# A minibinder against nucleoside diphosphate kinase 1

The surface covered on nucleoside diphosphate kinase 1, from flowering plants, comprised a hydrophobic patch formed largely by helices, a strand available for backbone pairing, and a scattering of charged side chains. The 69-residue minibinder met it with its helices, a loop and a short C-terminal strand.

Target sequence: MEQTFIMIKPDGVQRGLIGDIISRFEKKGFYLKGMKFMNVERSFAQQHYADLSDKPFFPGLVEYIISGPVVAMVWEGKDVVLTGRRIIGATRPWEAAPGTIRGDYAVEVGR

Starting binder sequence: GELTPEEDRKLEKKLRDLAYLILMLLDDEDEARREFLEAVKKLGLSERFIKKYIEMFDEIQLRFMVING

Co-folded model of the target and the binder:
Amino acid sequence: MEQTFIMIKPDGVQRGLIGDIISRFEKKGFYLKGMKFMNVERSFAQQHYADLSDKPFFPGLVEYIISGPVVAMVWEGKDVVLTGRRIIGATRPWEAAPGTIRGDYAVEVGR
Amino acid sequence: GELTPEEDRKLEKKLRDLAYLILMLLDDEDEARREFLEAVKKLGLSERFIKKYIEMFDEIQLRFMVING
Repeated sequence: MEQTFIMIKPDGVQRGLIGDIISRFEKKGFYLKGMKFMNVERSFAQQHYADLSDKPFFPGLVEYIISGPVVAMVWEGKDVVLTGRRIIGATRPWEAAPGTIRGDYAVEVGR
Repeated sequence: GELTPEEDRKLEKKLRDLAYLILMLLDDEDEARREFLEAVKKLGLSERFIKKYIEMFDEIQLRFMVING
């Protein structure tokens, strides 16, 4: 059975999207196979940061991802990757349809 | 560059961790892929290994979805 990994970033957690995301996937008949409420450690992010080069925007992105807890989930089901992307909606706000998570909450792309 | 099997295994693990970090940090899928490829190209590897690791990134990215607030 196909699986997909879903991460909710700190501002998605703070905005209260966890329950709605879970509900939408369960309503499509997918199975939650794992879930973790966790903080990304600064040391982990900084250790791997040097491999991305010293681009000036990376320190700000690191501060964002460690700013609060994230939710990591594994979902399972037939065509869960394609269907999951449809539930979430297009990455760009202007292209995300009403009824998708991104369309309903006007989620912006950070970079 | 060619890698021994041990070198390949160690580098693959490191690059997998790097791929996850890039995907957590960058929402734009095309930008994320470019950053990963740029990092791999700095390693001086043969095209065979560059292709292997970018294909690994593409498979991870397909199955890794990130939701902002």

None of these binders was made or tested, and both structures and outcomes were computed. Each variant was compared with the working design, the best up to that point, and only improvements were carried forward.

## 1. G to K at position 69

The variant with G to K at position 69 was predicted to lose affinity and was set aside. Glycine, the binder's last residue, had hydrogen-bonded through its backbone to target D11 and R15. The lysine variant could not be placed reliably, so crowding or repulsion near R15 remained only possible explanations.

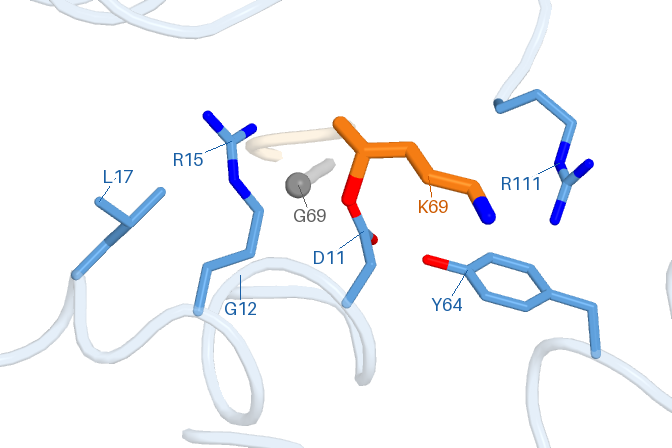
G to K at position 69, with the old residue in gray, the new in orange, and target residues including D11, R15 and Y64 in blue. In every panel, a dashed line is a polar contact in that particular model; the text goes by what most predictions agree on, which may be fewer bonds.

## 2. M to D at position 65

Computationally, the binder carrying M to D at position 65 bound comparably to the working design, so methionine stayed. From the binder's strand it had packed against target T4, I6, V81, G84, R85 and I88. Aspartate kept some of that packing and the backbone pairing with target F5 and M7, and added a salt bridge to R85. That bridge may have offset the reduced packing and the loss of some loop contacts with target G110 and R111.

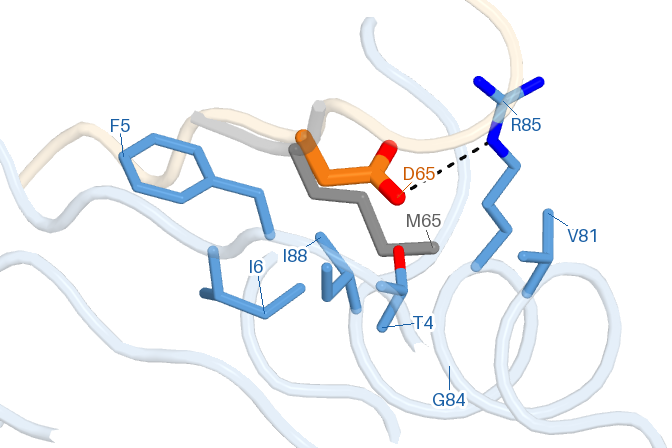
M to D at position 65, among target residues including I6, V81, R85 and I88.

## 3. D to G at position 17

With D to G at position 17, the modelled interaction was reinforced, and this became the working design. Aspartate in the first helix had rested against target H48, whereas glycine only grazed F44 and H48. Elsewhere, binder M24 gained packing with target V40, and binder E35 a hydrogen bond to target S53. Removing a charged side chain perhaps let the helix settle better, despite glycine's usual cost to helical stability.

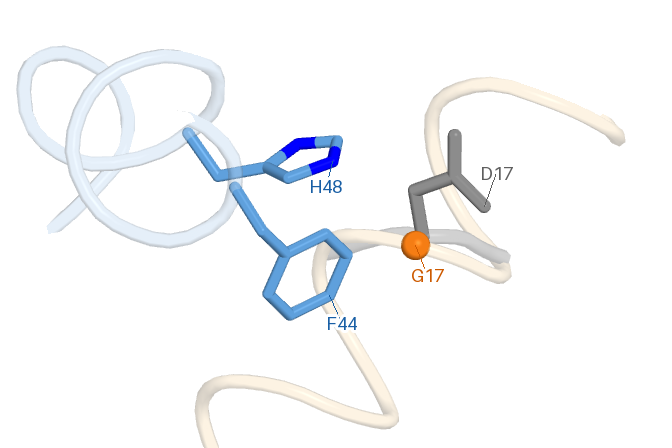
D to G at position 17, beside target F44 and H48.

## 4. R to K at position 63

Modelling R to K at position 63 suggested unchanged binding, and arginine was retained. At the end of the third helix, it had formed a salt bridge with target E2 and contacted Q3 and V81. Lysine gave these up but preserved the backbone hydrogen bonds to target T4 and F5, which probably mattered more.

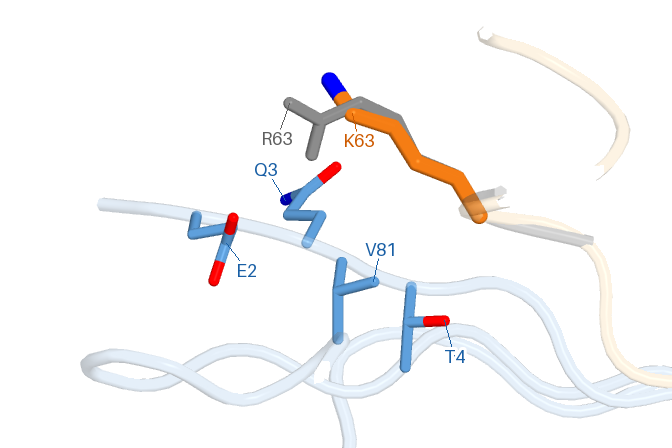
R to K at position 63, with target E2, Q3, T4 and V81.

## 5. M to R at position 24

The variant with M to R at position 24 was predicted to bind far less tightly and was dropped. Methionine in the first helix had nestled among target M7, V40, F44 and I65, with its backbone bonded to K9. No dependable arrangement emerged for arginine, most likely because this nonpolar pocket could not accommodate a large charged group.

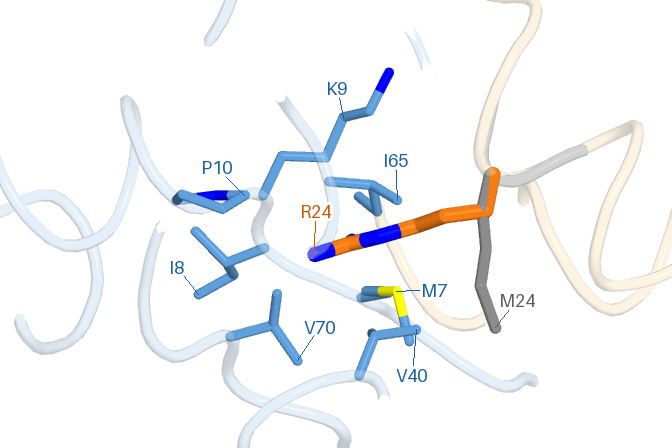
M to R at position 24, overlaid on the earlier design's pose, with target residues including M7, K9, V40 and I65.

## 6. L to F at position 26

L to F at position 26 was expected to cost affinity, so leucine remained. This loop residue had lain against target F58, while phenylalanine instead reached F57, L61 and R111 and made a backbone hydrogen bond to R111. Meanwhile binder I22 lost target L52, and binder E35 lost target S53 and F58. The larger ring seemed to win its contacts at the expense of others.

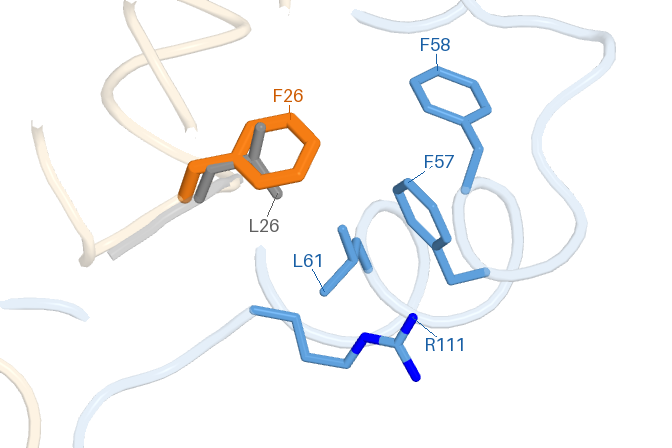
L to F at position 26, with target F57, F58, L61 and R111.

## 7. Y to I at position 20

In the calculations, the binder with Y to I at position 20 bound much like the working design, which was kept. Tyrosine in the first helix had only brushed target F44, and isoleucine made no lasting contact with the target. Apparently there was little interaction here to lose.

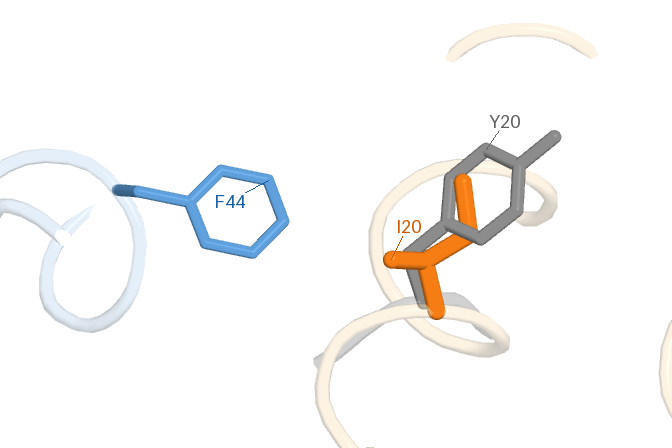
Y to I at position 20, with target F44.

## 8. I to Y at position 22

I to Y at position 22 undermined the predicted interaction and was not kept. Isoleucine had packed against target L52, which tyrosine scarcely touched. Although some contacts appeared elsewhere, binder L18, L21 and M24 lost packing with target D51, F44 and V40, respectively. The bulkier side chain may have disturbed the seating of the first helix.

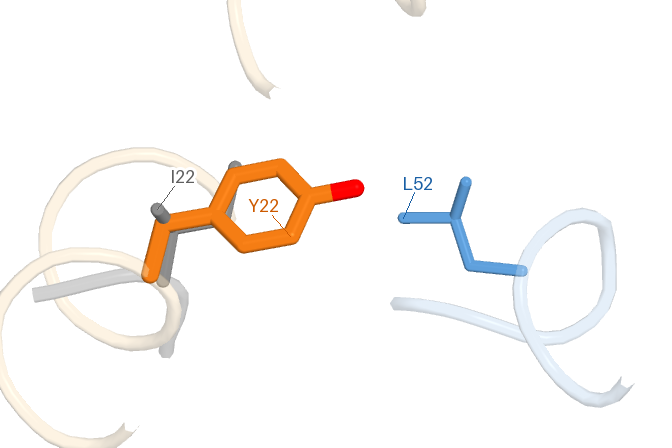
I to Y at position 22, beside target L52.

## 9. D to E at position 27

Evaluating D to E at position 27 gave a prediction of poorer binding, and aspartate stayed. Both acids formed a salt bridge from the binder's loop to target K9, and glutamate added a hydrogen bond to the backbone of target G110. The contacts did not explain the decline.

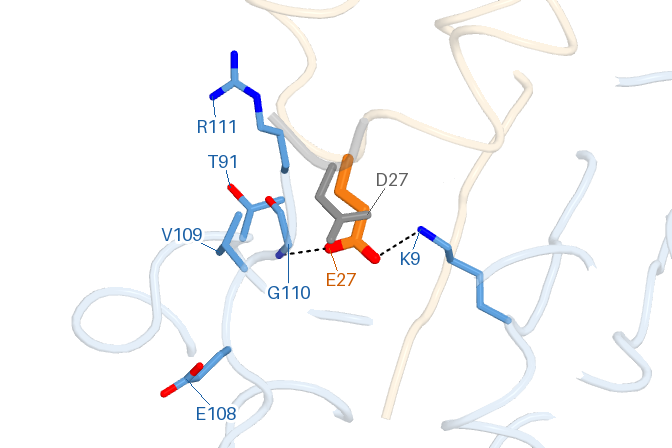
D to E at position 27, with target residues including K9, G110 and R111.

## 10. L to K at position 25

The variant with L to K at position 25 was computed to bind far more weakly and was discarded. Leucine, at the end of the first helix, had sat among target F58, L61, V62 and I65. The lysine variant yielded no trustworthy placement, consistent with the high cost of burying a charge among hydrophobic side chains.

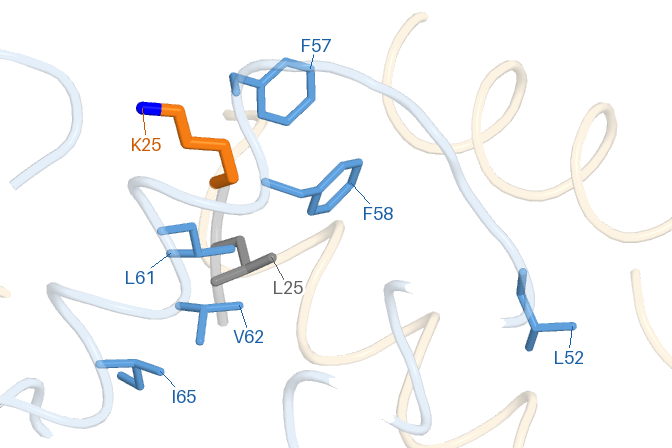
L to K at position 25, facing target residues including F58, L61, V62 and I65.

## 11. N to S at position 68

The variant with N to S at position 68 was predicted to keep the affinity of the working design and was not adopted. In the binder's tail, asparagine had made only glancing contact with target K9, D11, G12 and L17. Serine skimmed the first three, so one loosely engaged polar residue had replaced another.

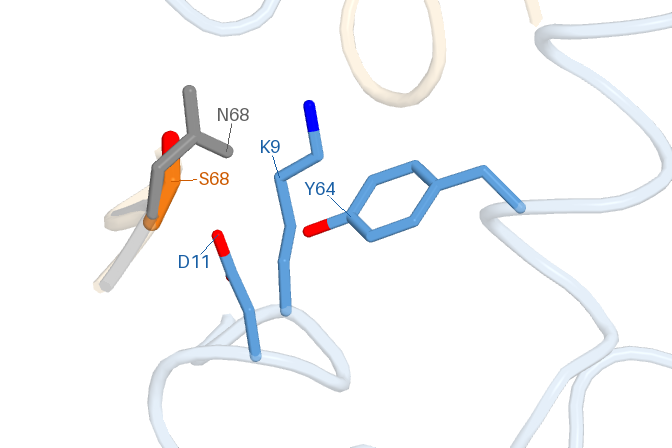
N to S at position 68, with target K9, D11 and Y64.

## 12. L to K at position 43

Computationally, the binder carrying L to K at position 43 bound more favorably and became the working design, now with both G17 and K43. Leucine in the second helix had made no persistent target contact. Lysine formed a salt bridge with target D51, already the partner of binder K14, and this added charge pairing plausibly accounted for the gain.

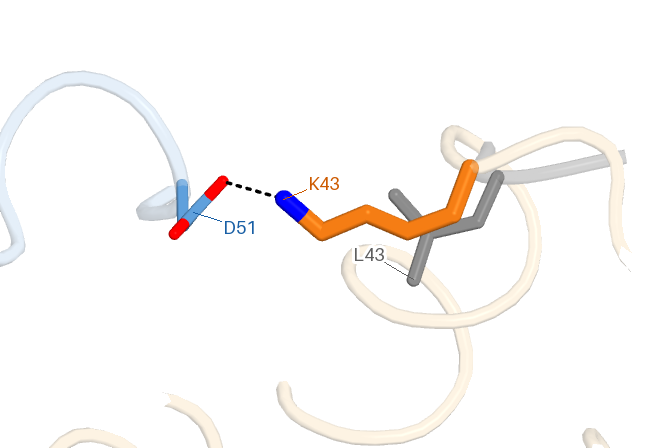
L to K at position 43, with target D51.

## 13. K to R at position 14

K to R at position 14 left the modelled interaction undisturbed, and lysine was retained. Both residues reached from the first helix to form a salt bridge with target D51, suggesting that positive charge counted for more than the shape of the group carrying it.

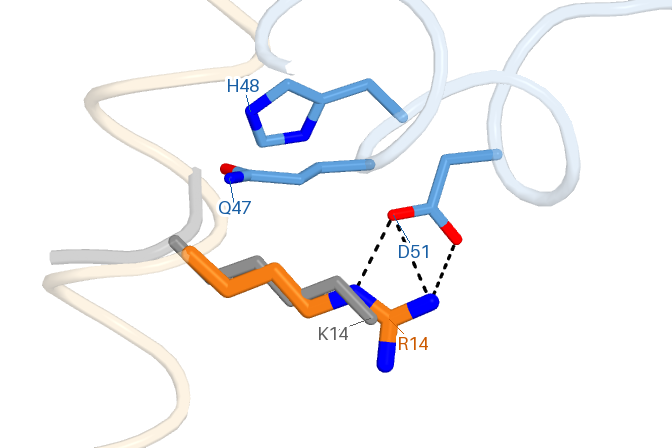
K to R at position 14, with target Q47, H48 and D51.

## 14. L to F at position 62

The prediction for L to F at position 62 was unchanged binding, so leucine stayed. In the third helix, both residues packed against target V81 and hydrogen-bonded through the backbone to R85. Phenylalanine also reached target L82, but binder M65 lost contact with target I6, and the two effects may have cancelled.

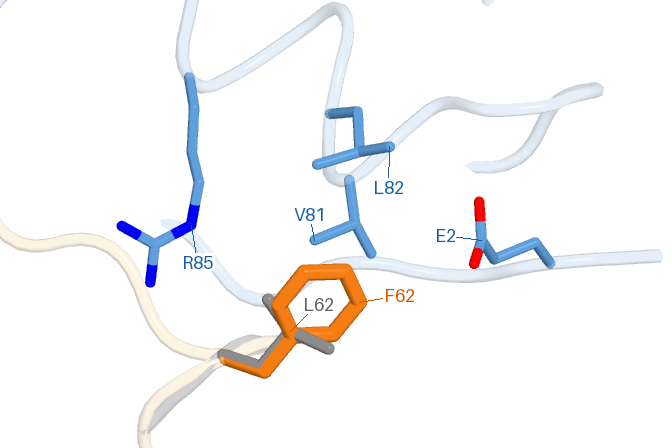
L to F at position 62, with target E2, V81, L82 and R85.

## 15. R to Q at position 63

The variant with R to Q at position 63 was expected to bind about as tightly as the working design and was not taken forward. Like lysine earlier, glutamine lost the contacts with target E2, Q3 and V81 while keeping the backbone bonds to T4 and F5. Even the positive charge appeared dispensable.

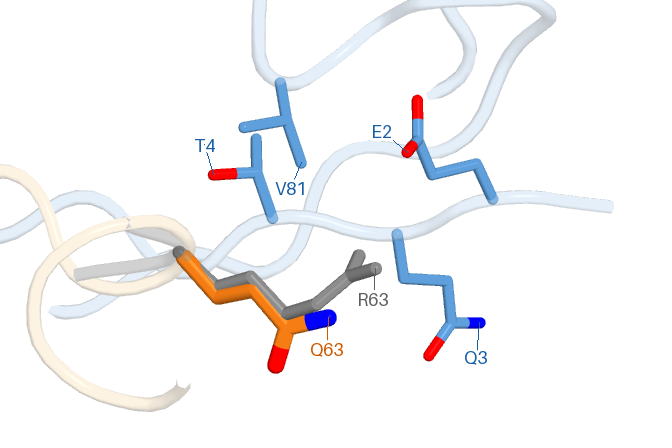
R to Q at position 63, with target E2, Q3, T4 and V81.

## 16. N to S at position 68

N to S at position 68, now in the binder carrying K43, was predicted to gain affinity and was adopted. Here asparagine had hydrogen-bonded to target K9, whereas serine only brushed K9, D11, G12 and Y64, so the contacts did not account for the improvement. Since the same substitution had been neutral earlier, its effect may have depended on the rest of the design.

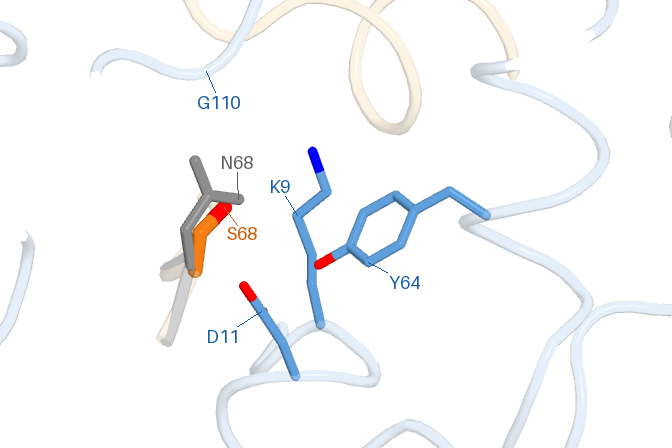
N to S at position 68, with target K9, D11, Y64 and G110.

## 17. E to D at position 29

In the calculations, the binder with E to D at position 29 bound far less favorably, and glutamate was kept. From the start of the second helix it had formed a salt bridge with target R85. The aspartate variant could not be positioned with confidence. Being one methylene shorter, its side chain may have fallen short of the arginine.

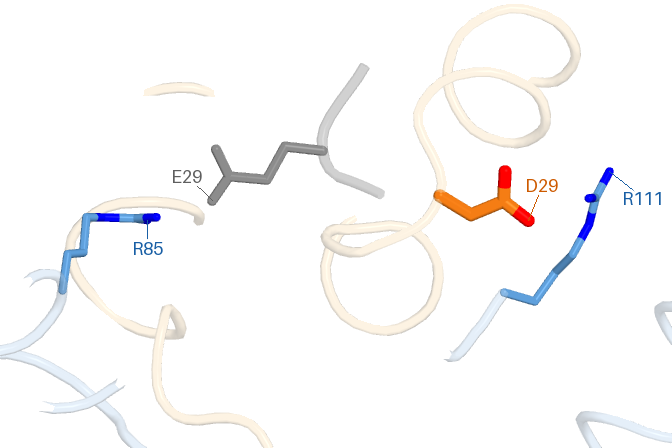
E to D at position 29, overlaid on the earlier design's pose, with target R85 and R111.

## The final design and what the target favored

The best design combined D to G at position 17, L to K at position 43 and N to S at position 68. It ranked far above the start in predicted binding, and its interface was modelled with confidence.

Final binder sequence: GELTPEEDRKLEKKLRGLAYLILMLLDDEDEARREFLEAVKKKGLSERFIKKYIEMFDEIQLRFMVISG

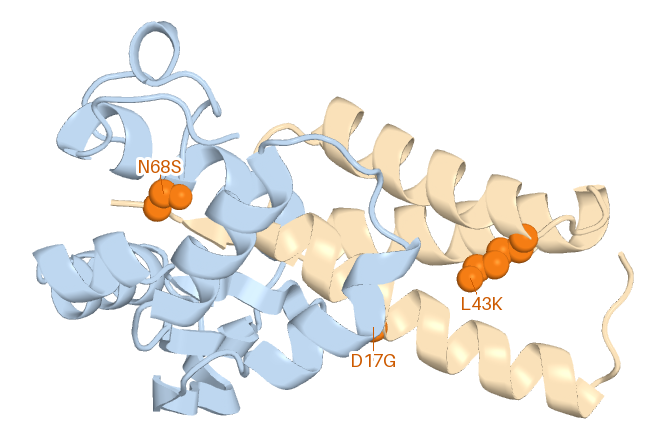
The whole final complex, with the target in pale blue, the binder in pale orange and the side chains that differ from the start as orange spheres.

The predictions favored nonpolar side chains where the first helix met the target's hydrophobic patch, above all binder M24 and L25, where a positive charge was heavily penalized. Nearby, binder I22 and L26 fared better than the larger aromatics tried in their place.

Around that core, they favored complementary charges: lysine or arginine at binder position 14 and lysine at 43 for target D51, aspartate at 27 for target K9, and glutamate at 29 for target R85. The two acids were not interchangeable, especially at position 29.

The binder's C-terminal segment paired with the target's backbone through positions 63, 65 and 67, with M65 and I67 adding hydrophobic packing. Positions 62, 63 and 65 tolerated the substitutions tried, all of which preserved their backbone bonds. Small residues were preferred at binder positions 17 and 69 and, with K43 present, at 68. For a new binder, the predictions favored keeping this strand pairing while avoiding buried charge, extra bulk beside the hydrophobic core and lysine at the C-terminus.